# Nanobody contacts on a Bacteroidales BDI-0842-like domain-containing protein

A tyrosine on one helix stands out at this site on the target, a BDI-0842-like domain-containing protein from Bacteroidales. Two of the starting nanobody's binding loops, CDR1 and CDR2, meet it, while CDR3 lies further along the helix. All structures and binding effects here are computed, so experiments might tell a different story.

Target sequence: MKKILLIILAISLFGCGGNKPSQEQKDKADRYVQSLVDADIGIYKGELTDANFLILAVDAYSGANFDAYARTYLEEAQGKGLEIKGVYIVDIKNCQFGDGWVSGDRIGKAFK

Starting nanobody: EVQLVESGGGLVQAGGFLRLSCELRGSSFGAYTVAWFRQAPGKEREFVAGMILNSKYAEFVKGRFTISRDNAKSTVYLQMSSLKPEDTAIYFCARQDTPRFSKDPSAYGYWGRGTQVTVSS

The two are predicted to dock like this:
């Protein structure tokens, strides 16, 4: 039991030893997300997760390929100094947002 | 190389319908703003409609036109209804390399050659 617990803790420390975004990065992400919302381009919400993914909510339509949208926003966000691992797209009609997390199916993706 | 090819223009009577098409070649669509502009003789090019994830229209459109896309065909459409003589113009498809709307033609780096729309009284 103690050996298993130590293995789990060691794995957790290495796996969870990844860094949550700094407050500076959270603030940058909030400003970037607000700029997208303010642009009225079809992005309604966003969150920088504790795992360093930027997640953006759109009003999804059938047959759309959101991977290309995720790629574009990843490149723009990185050009503005966001230190993110990637961008996911979710459907505004089928997601929930919290502090550092977003639930819902990922309907688009792009990674660093 | 990115290429925009318009089609679907023609001569139509007032009150009529046309569907314009803009095929994007050499790139994918989904990340870039695509817009329709028009230019009547002696006038400047003016914004008609644009699309990213959502769509925007010039005020003169007043619900008569609808922009849409078919990603499988790399094509954007302008469905035009209730056409008026003042809609007579060359209609251009244009693409901007940022995910932002602009009504300014100078923001667009890629242009089609245009398709003529003529609406008779």
């Amino acid at each position: 039991m103690k050996k298993i617990l130590l293995i789990i803790l060691a794995i957790s420390l290495f796996g969870c030893g990844g860094n949550k975004p700094s407050q500076e990065q959270k603030d940058k992400a909030d400003r970037y997300v607000q700029s997208l919302v303010d642009a009225d381009i079809g992005i309604y919400k966003g969150e920088l997760t504790d795992a360093n993914f930027l997640i953006l909510a759109v009003d999804a339509y059938s047959g759309a390929n959101f991977d290309a949208y995720a790629r574009t926003y990843l490149e723009e966000a990185q050009g503005k100094g966001l230190e993110i691992k990637g961008v996911y797209i979710v459907d505004i009609k089928n997601c929930q947002f919290g502090d550092g997390w977003v639930s819902g199916d990922r309907i688009g993706k792009a990674f660093k | 190389e990115v290429q925009l090819v318009e089609s679907g223009g023609g001569l139509v009577q007032a009150g009529g319908f046309l569907r314009l098409s803009c095929e994007l070649r050499g790139s994918s669509f989904g990340a870039y703003t695509v817009a329709w502009f028009r230019q009547a003789p002696g006038k400047e090019r003016e914004f008609v409609a644009g699309m990213i994830l959502n769509s925007k229209y010039a005020e003169f459109v007043k619900g008569r036109f609808t922009i849409s896309r078919d990603n499988a065909k790399s094509t954007v459409y302008l469905q035009m209804s209730s056409l008026k003589p003042e809609d007579t113009a060359i209609y251009f498809c244009a693409r901007q390399d940022t995910p932002r709307f602009s009504k300014d033609p100078s923001a667009y780096g890629y242009w089609g050659r245009g398709t003529q729309v003529t609406v008779s009284s």

Numbering is sequential along each chain, without an antibody scheme, and residues are the binder's unless marked as the target's. Each step is built on and compared with the current lead, the best design so far.

## CDR3 and its neighbouring loops

Q: P99 rests against target T72, Y73 and E76. Does P99K improve complementarity at the interface?

A: No, predicted binding worsens greatly, and no reliable bound arrangement emerges. Lysine could in principle pair with target E76, but proline's compact, rigid ring may matter more.

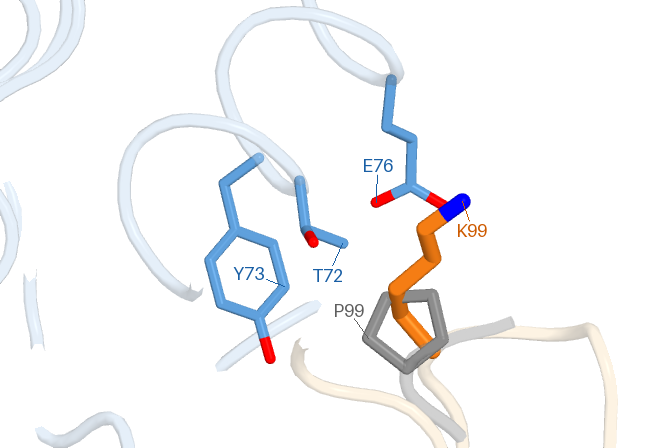
P99K beside target T72, Y73 and E76, with the old side chain gray, the new one orange and target residues blue. These views use one predicted model apiece and draw its polar contacts as dashes; the text goes by what most predictions agree on, which may be fewer bonds.

Q: I52 touches target I41 and Y69, L53 lies against target G42, I43, V58, F66 and Y69, N54 meets target D40 to G42, and P99 sits on the helix. Does I52L + L53V + N54V + P99G weaken or strengthen the binder's grip?

A: It weakens the predicted grip sharply, leaving the binder's position uncertain. Valine cannot make asparagine's side-chain hydrogen bond and glycine loosens loops, but no single replacement can be blamed.

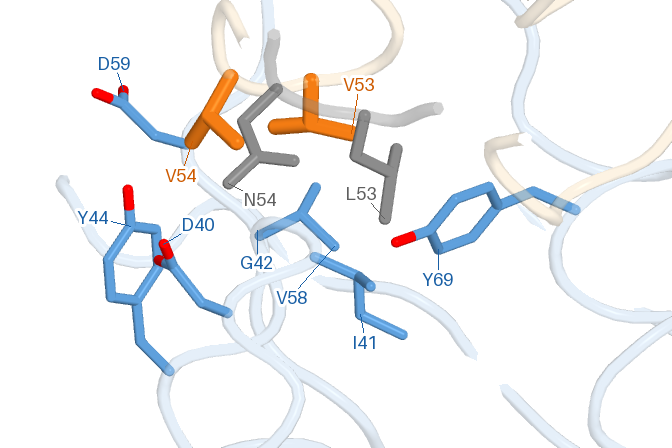
L53V and N54V with target D40, I41, G42, Y44, V58, D59 and Y69.

Q: A31 touches target A68 and T72, N54 hydrogen-bonds to the target D40 backbone, P99 meets the helix, and F101 leans on target I41. How does A31G + N54H + P99H + F101V look for binding?

A: Very poor: modelled binding deteriorates steeply, with no convincing complex. Trimming two nonpolar side chains while adding two histidine rings may spoil the fit in several places.

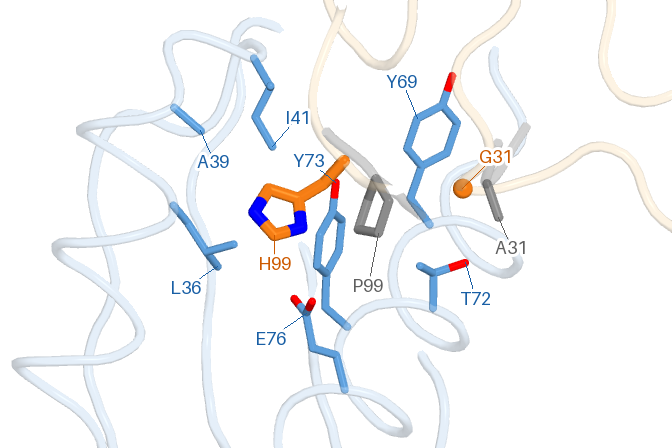
P99H and A31G with target L36, A39, I41, Y69, T72, Y73 and E76.

Q: The G30 and I52 backbones hydrogen-bond to target Y69, while L53 and N54 cover the target loop from D40 to I43. What happens to binding with G30F + I52K + L53M + N54I?

A: It is predicted to get much weaker, and the binder cannot be placed reliably. A charge beside nonpolar target I41 is one possible cause among several.

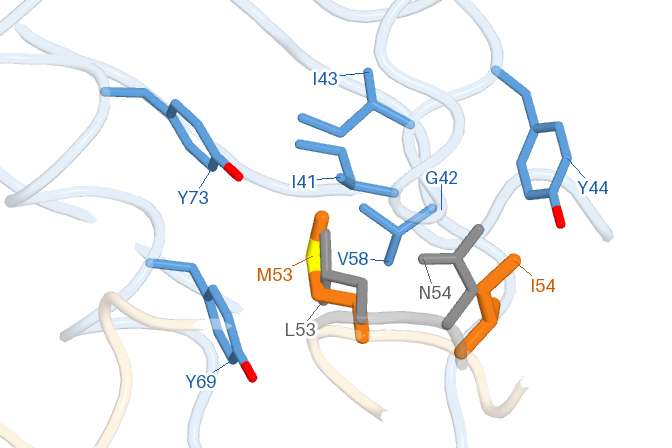
L53M and N54I with target I41, G42, I43, Y44, V58, Y69 and Y73.

Q: K56 lies against target D40 and forms a salt bridge with it. Can you say whether K56T raises binding?

A: It doesn't; it lowers predicted binding greatly, with no dependable complex. Threonine is short and neutral, so losing the charge pair is the likely cause.

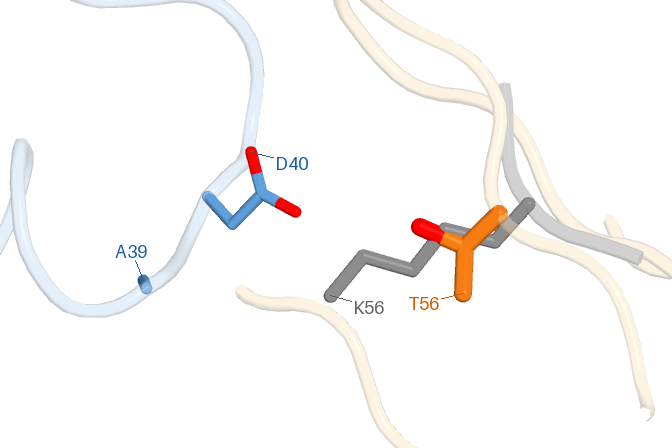
K56T with target A39 and D40.

Q: G109, in CDR3, has no lasting target contact. Does G109P strengthen or weaken the complex?

A: It weakens the modelled complex. P109 makes no lasting contact either, yet the salt bridge from K56 to target D40 disappears, suggesting an indirect effect through backbone shape.

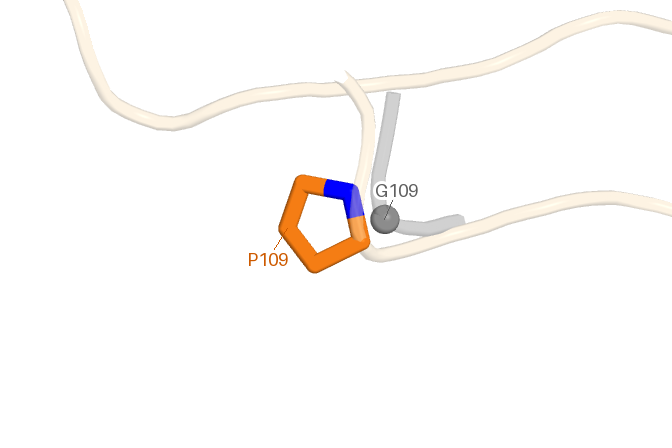
G109P, with no target residue near enough to draw.

## Along the target helix

Q: G30 and I52 hydrogen-bond through their backbones to target Y69, I52 also touches target I41, and T98 and G109 lack stable contacts. Does G30R + I52L + T98S + G109D improve complementarity?

A: Yes, predicted binding improves, and all four replacements enter the current lead. R30 forms a salt bridge with target E75, while L52 keeps the old contacts and adds packing against target Y69. New hydrogen bonds join A31 to target T72, P99 to target Y73 and framework N71 to target G63, although K56 stops packing against target D40. The charge pair plausibly helps, but this step cannot divide the credit.

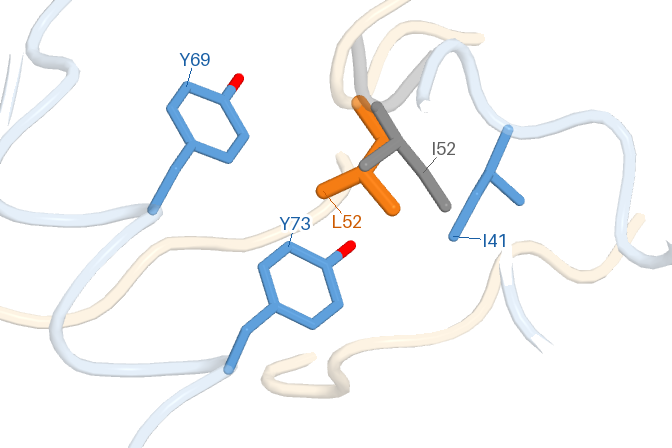
I52L with target I41, Y69 and Y73.

Q: P99 touches target T72, Y73 and E76, now with a backbone hydrogen bond to that tyrosine. Could you advise whether P99Q weakens or strengthens the grip?

A: It weakens the computed grip. Q99 touches target Y69 and Y73 but gives up the other two residues and the hydrogen bond. A flexible side chain seems to fit this surface less well than the ring.

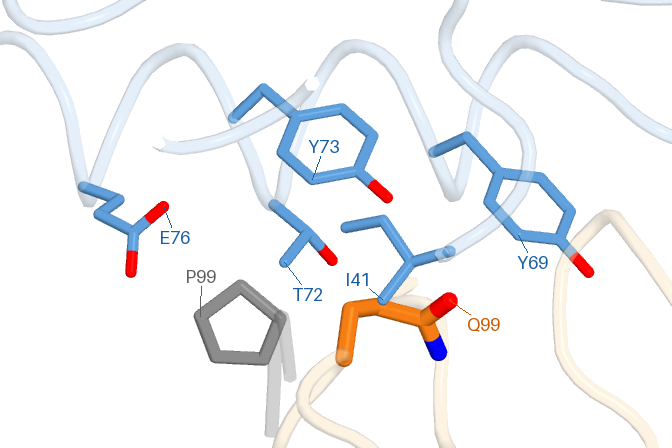
P99Q with target I41, Y69, T72, Y73 and E76.

Q: A31 nestles against target Y69 and T72, its backbone hydrogen-bonded to target A68 and T72. How does A31I look for binding?

A: Very poor: predicted binding falls sharply. I31 touches all three residues but loses both hydrogen bonds, and contacts slip at R30, L53 and R100. The branched side chain probably needs more room than the helix allows.

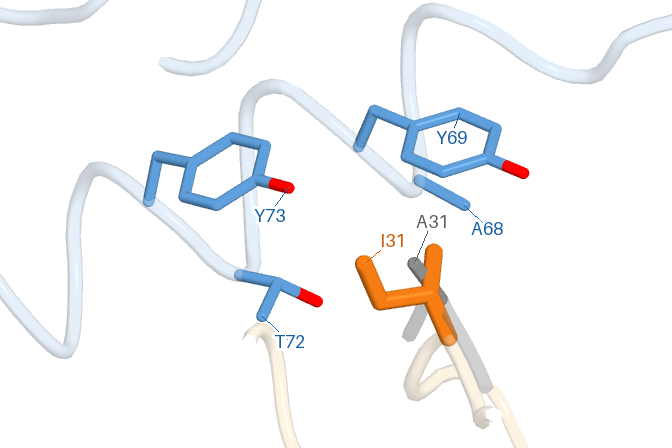
A31I with target A68, Y69, T72 and Y73.

Q: F29, in CDR1, only grazes target A68 and R71. What happens to binding if we go with F29D?

A: It is predicted to improve, and D29 joins the current lead. Its own contacts remain faint, but R30 now lies against target R71. The nearby acid may ease the repulsion between those two positive charges.

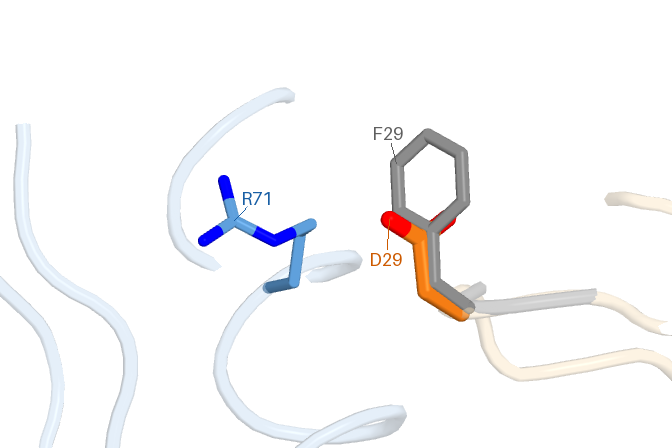
F29D with target R71.

Q: R30 lies along target R71 and E75, pairing with the latter's charge, and L52 touches target I41 and Y69. Does R30K + L52I raise binding?

A: It doesn't; predicted binding drops. K30 keeps the salt bridge but loses the packing. I52 retains leucine's contacts, although L53 parts from target V58. Arginine's broad tip may suit the helix better, but either replacement could be responsible.

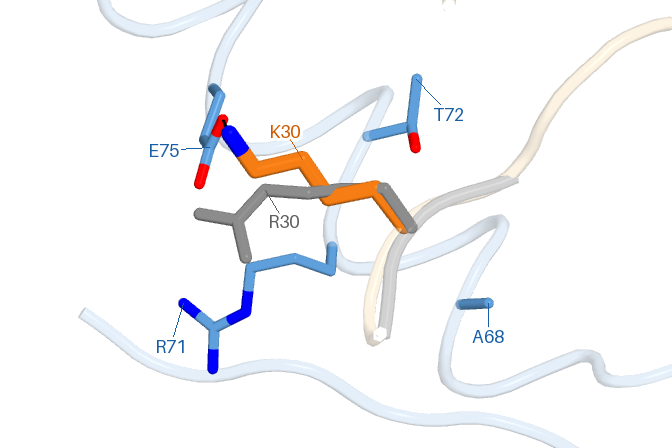
R30K with target A68, R71, T72 and E75.

Q: With R30 against target R71 and E75, does R30G alone strengthen or weaken the complex?

A: It weakens the predicted complex. Glycine merely brushes target A68 and T72, and the salt bridge is gone. This isolates a contribution from R30, probably through both charge and packing.

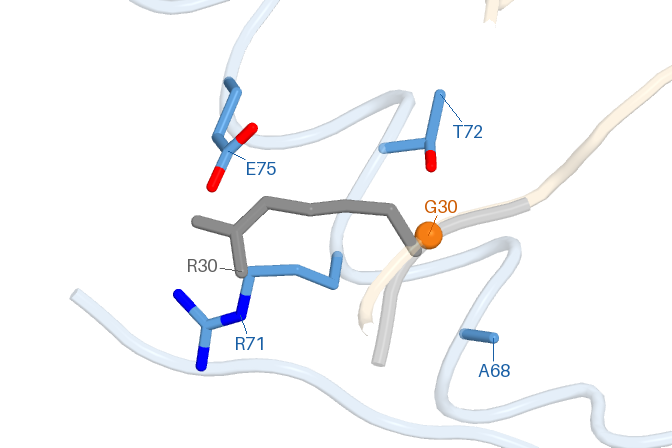
R30G with target A68, R71, T72 and E75.

Q: P99 contacts target T72, Y73 and the acidic E76. Does P99R improve complementarity?

A: No, modelled binding worsens. R99 gains a salt bridge to target E76 but loses packing against target Y73, and neighbouring R100 loses its hydrogen bonds to target S35. Proline may hold the loop in a shape worth more than the added charge pair.

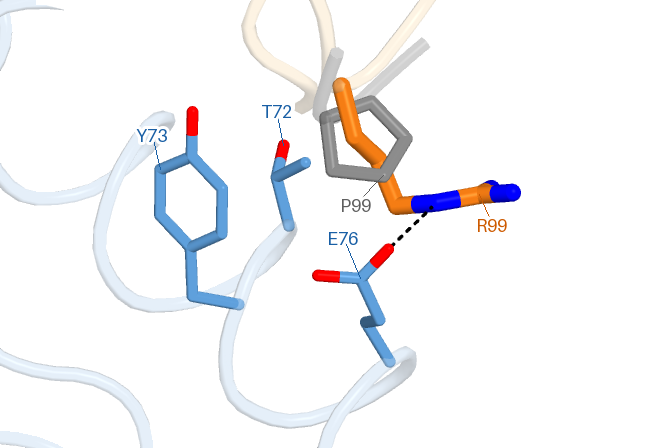
P99R with target T72, Y73 and E76.

## CDR2, CDR3 and the target loop

Q: L53 sits against target G42, I43, V58 and Y69, while K56 engages both the charge and the backbone of target D40. Would L53V + K56R weaken or strengthen the grip?

A: It weakens the predicted grip greatly. V53 no longer reaches target I43, and R56 hydrogen-bonds to the backbone of target A39 and D40 without a salt bridge. Both replacements are conservative, suggesting that exact reach matters at one or both positions.

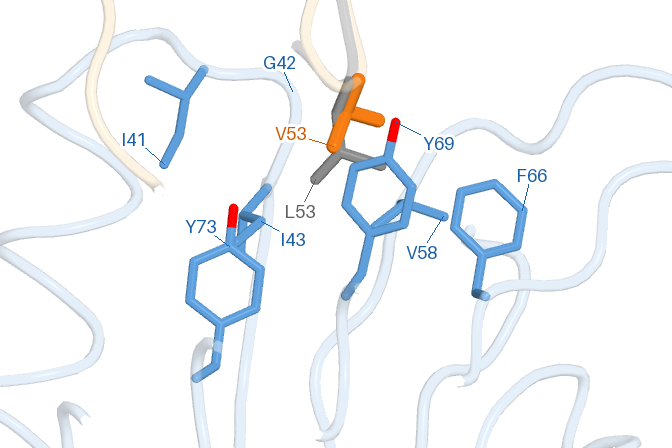
L53V with target I41, G42, I43, V58, F66, Y69 and Y73.

Q: D29 skims target A68 and R71, S98 skims target T72, and L52 and L53 cover the patch around target I41, I43 and Y69. How does D29Y + L52M + L53R + S98P look for binding?

A: Very poor: expected binding deteriorates greatly, with no trustworthy placement. Arginine's charge could be costly in that nonpolar patch, though the other replacements may contribute.

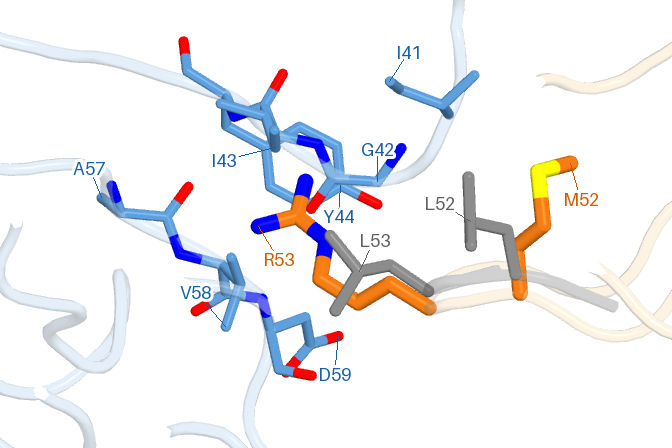
L53R and L52M laid onto the earlier design's pose, with target I41, G42, I43, Y44, A57, V58 and D59.

Q: Q96 and K103, both in CDR3, make no persistent target contact. What happens to binding with Q96Y + K103Y?

A: It improves in the prediction, and both replacements enter the current lead. Neither tyrosine steadily touches the target, so the contacts do not explain the gain.

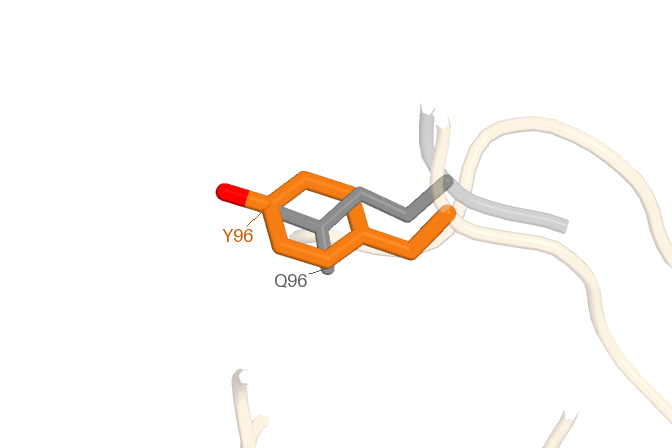
Q96Y, with no target residue near enough to draw.

Q: N54 hydrogen-bonds to target D40, R100 bonds to target S35 and pairs with target E76, and D29 and S98 only brush the helix. Can you say whether D29N + N54R + S98T + R100F raises binding?

A: It doesn't; it lowers predicted binding greatly. R54 trades its hydrogen bonds for a salt bridge to target D40. F100 touches target A39, I41 and E76 but loses arginine's polar links, while N29 and T98 make little or no contact. The lost polar bonds may outweigh the gains, though no replacement is isolated.

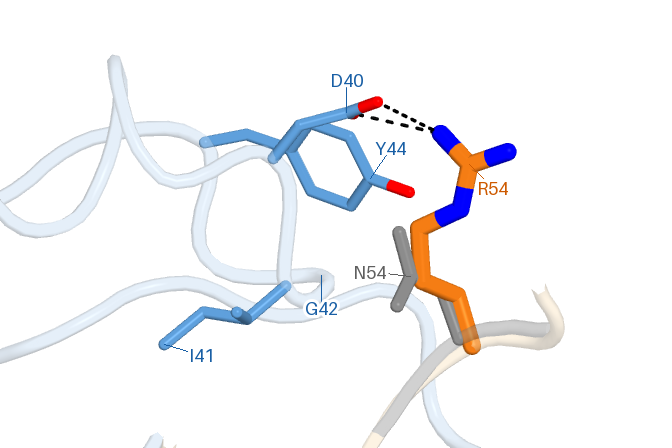
N54R with target D40, I41, G42 and Y44.

## The whole interface

The best design carries F29D + G30R + I52L + Q96Y + T98S + K103Y + G109D. It is predicted to bind far better than the starting nanobody, with a confidently modelled interface.

Final sequence: EVQLVESGGGLVQAGGFLRLSCELRGSSDRAYTVAWFRQAPGKEREFVAGMLLNSKYAEFVKGRFTISRDNAKSTVYLQMSSLKPEDTAIYFCARYDSPRFSYDPSAYDYWGRGTQVTVSS

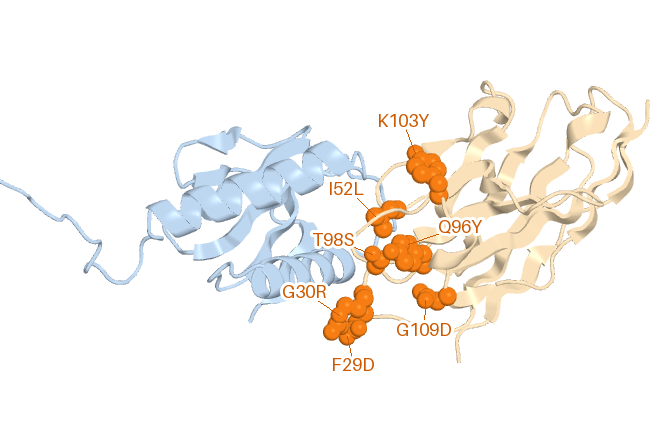
The final complex, with the target pale blue, the binder pale orange and side chains that differ from the start as orange spheres.

Along the target helix, the predictions favor arginine at binder position 30 to pair with target E75, aspartate at 29 near target R71, a small alanine at 31 and proline at 99. Around target Y69 and the adjacent loop, they favor leucines at 52 and 53, with N54 and K56 holding target D40 and R100 linking target S35 and E76. Of these last five, only K56 is tested alone. Tyrosines at 96 and 103 are favored as a pair, for unclear reasons.

The predictions argue against bulk at 31, removing the positive charge at 30 or 56, proline at 109, and giving up P99, even for a new salt bridge.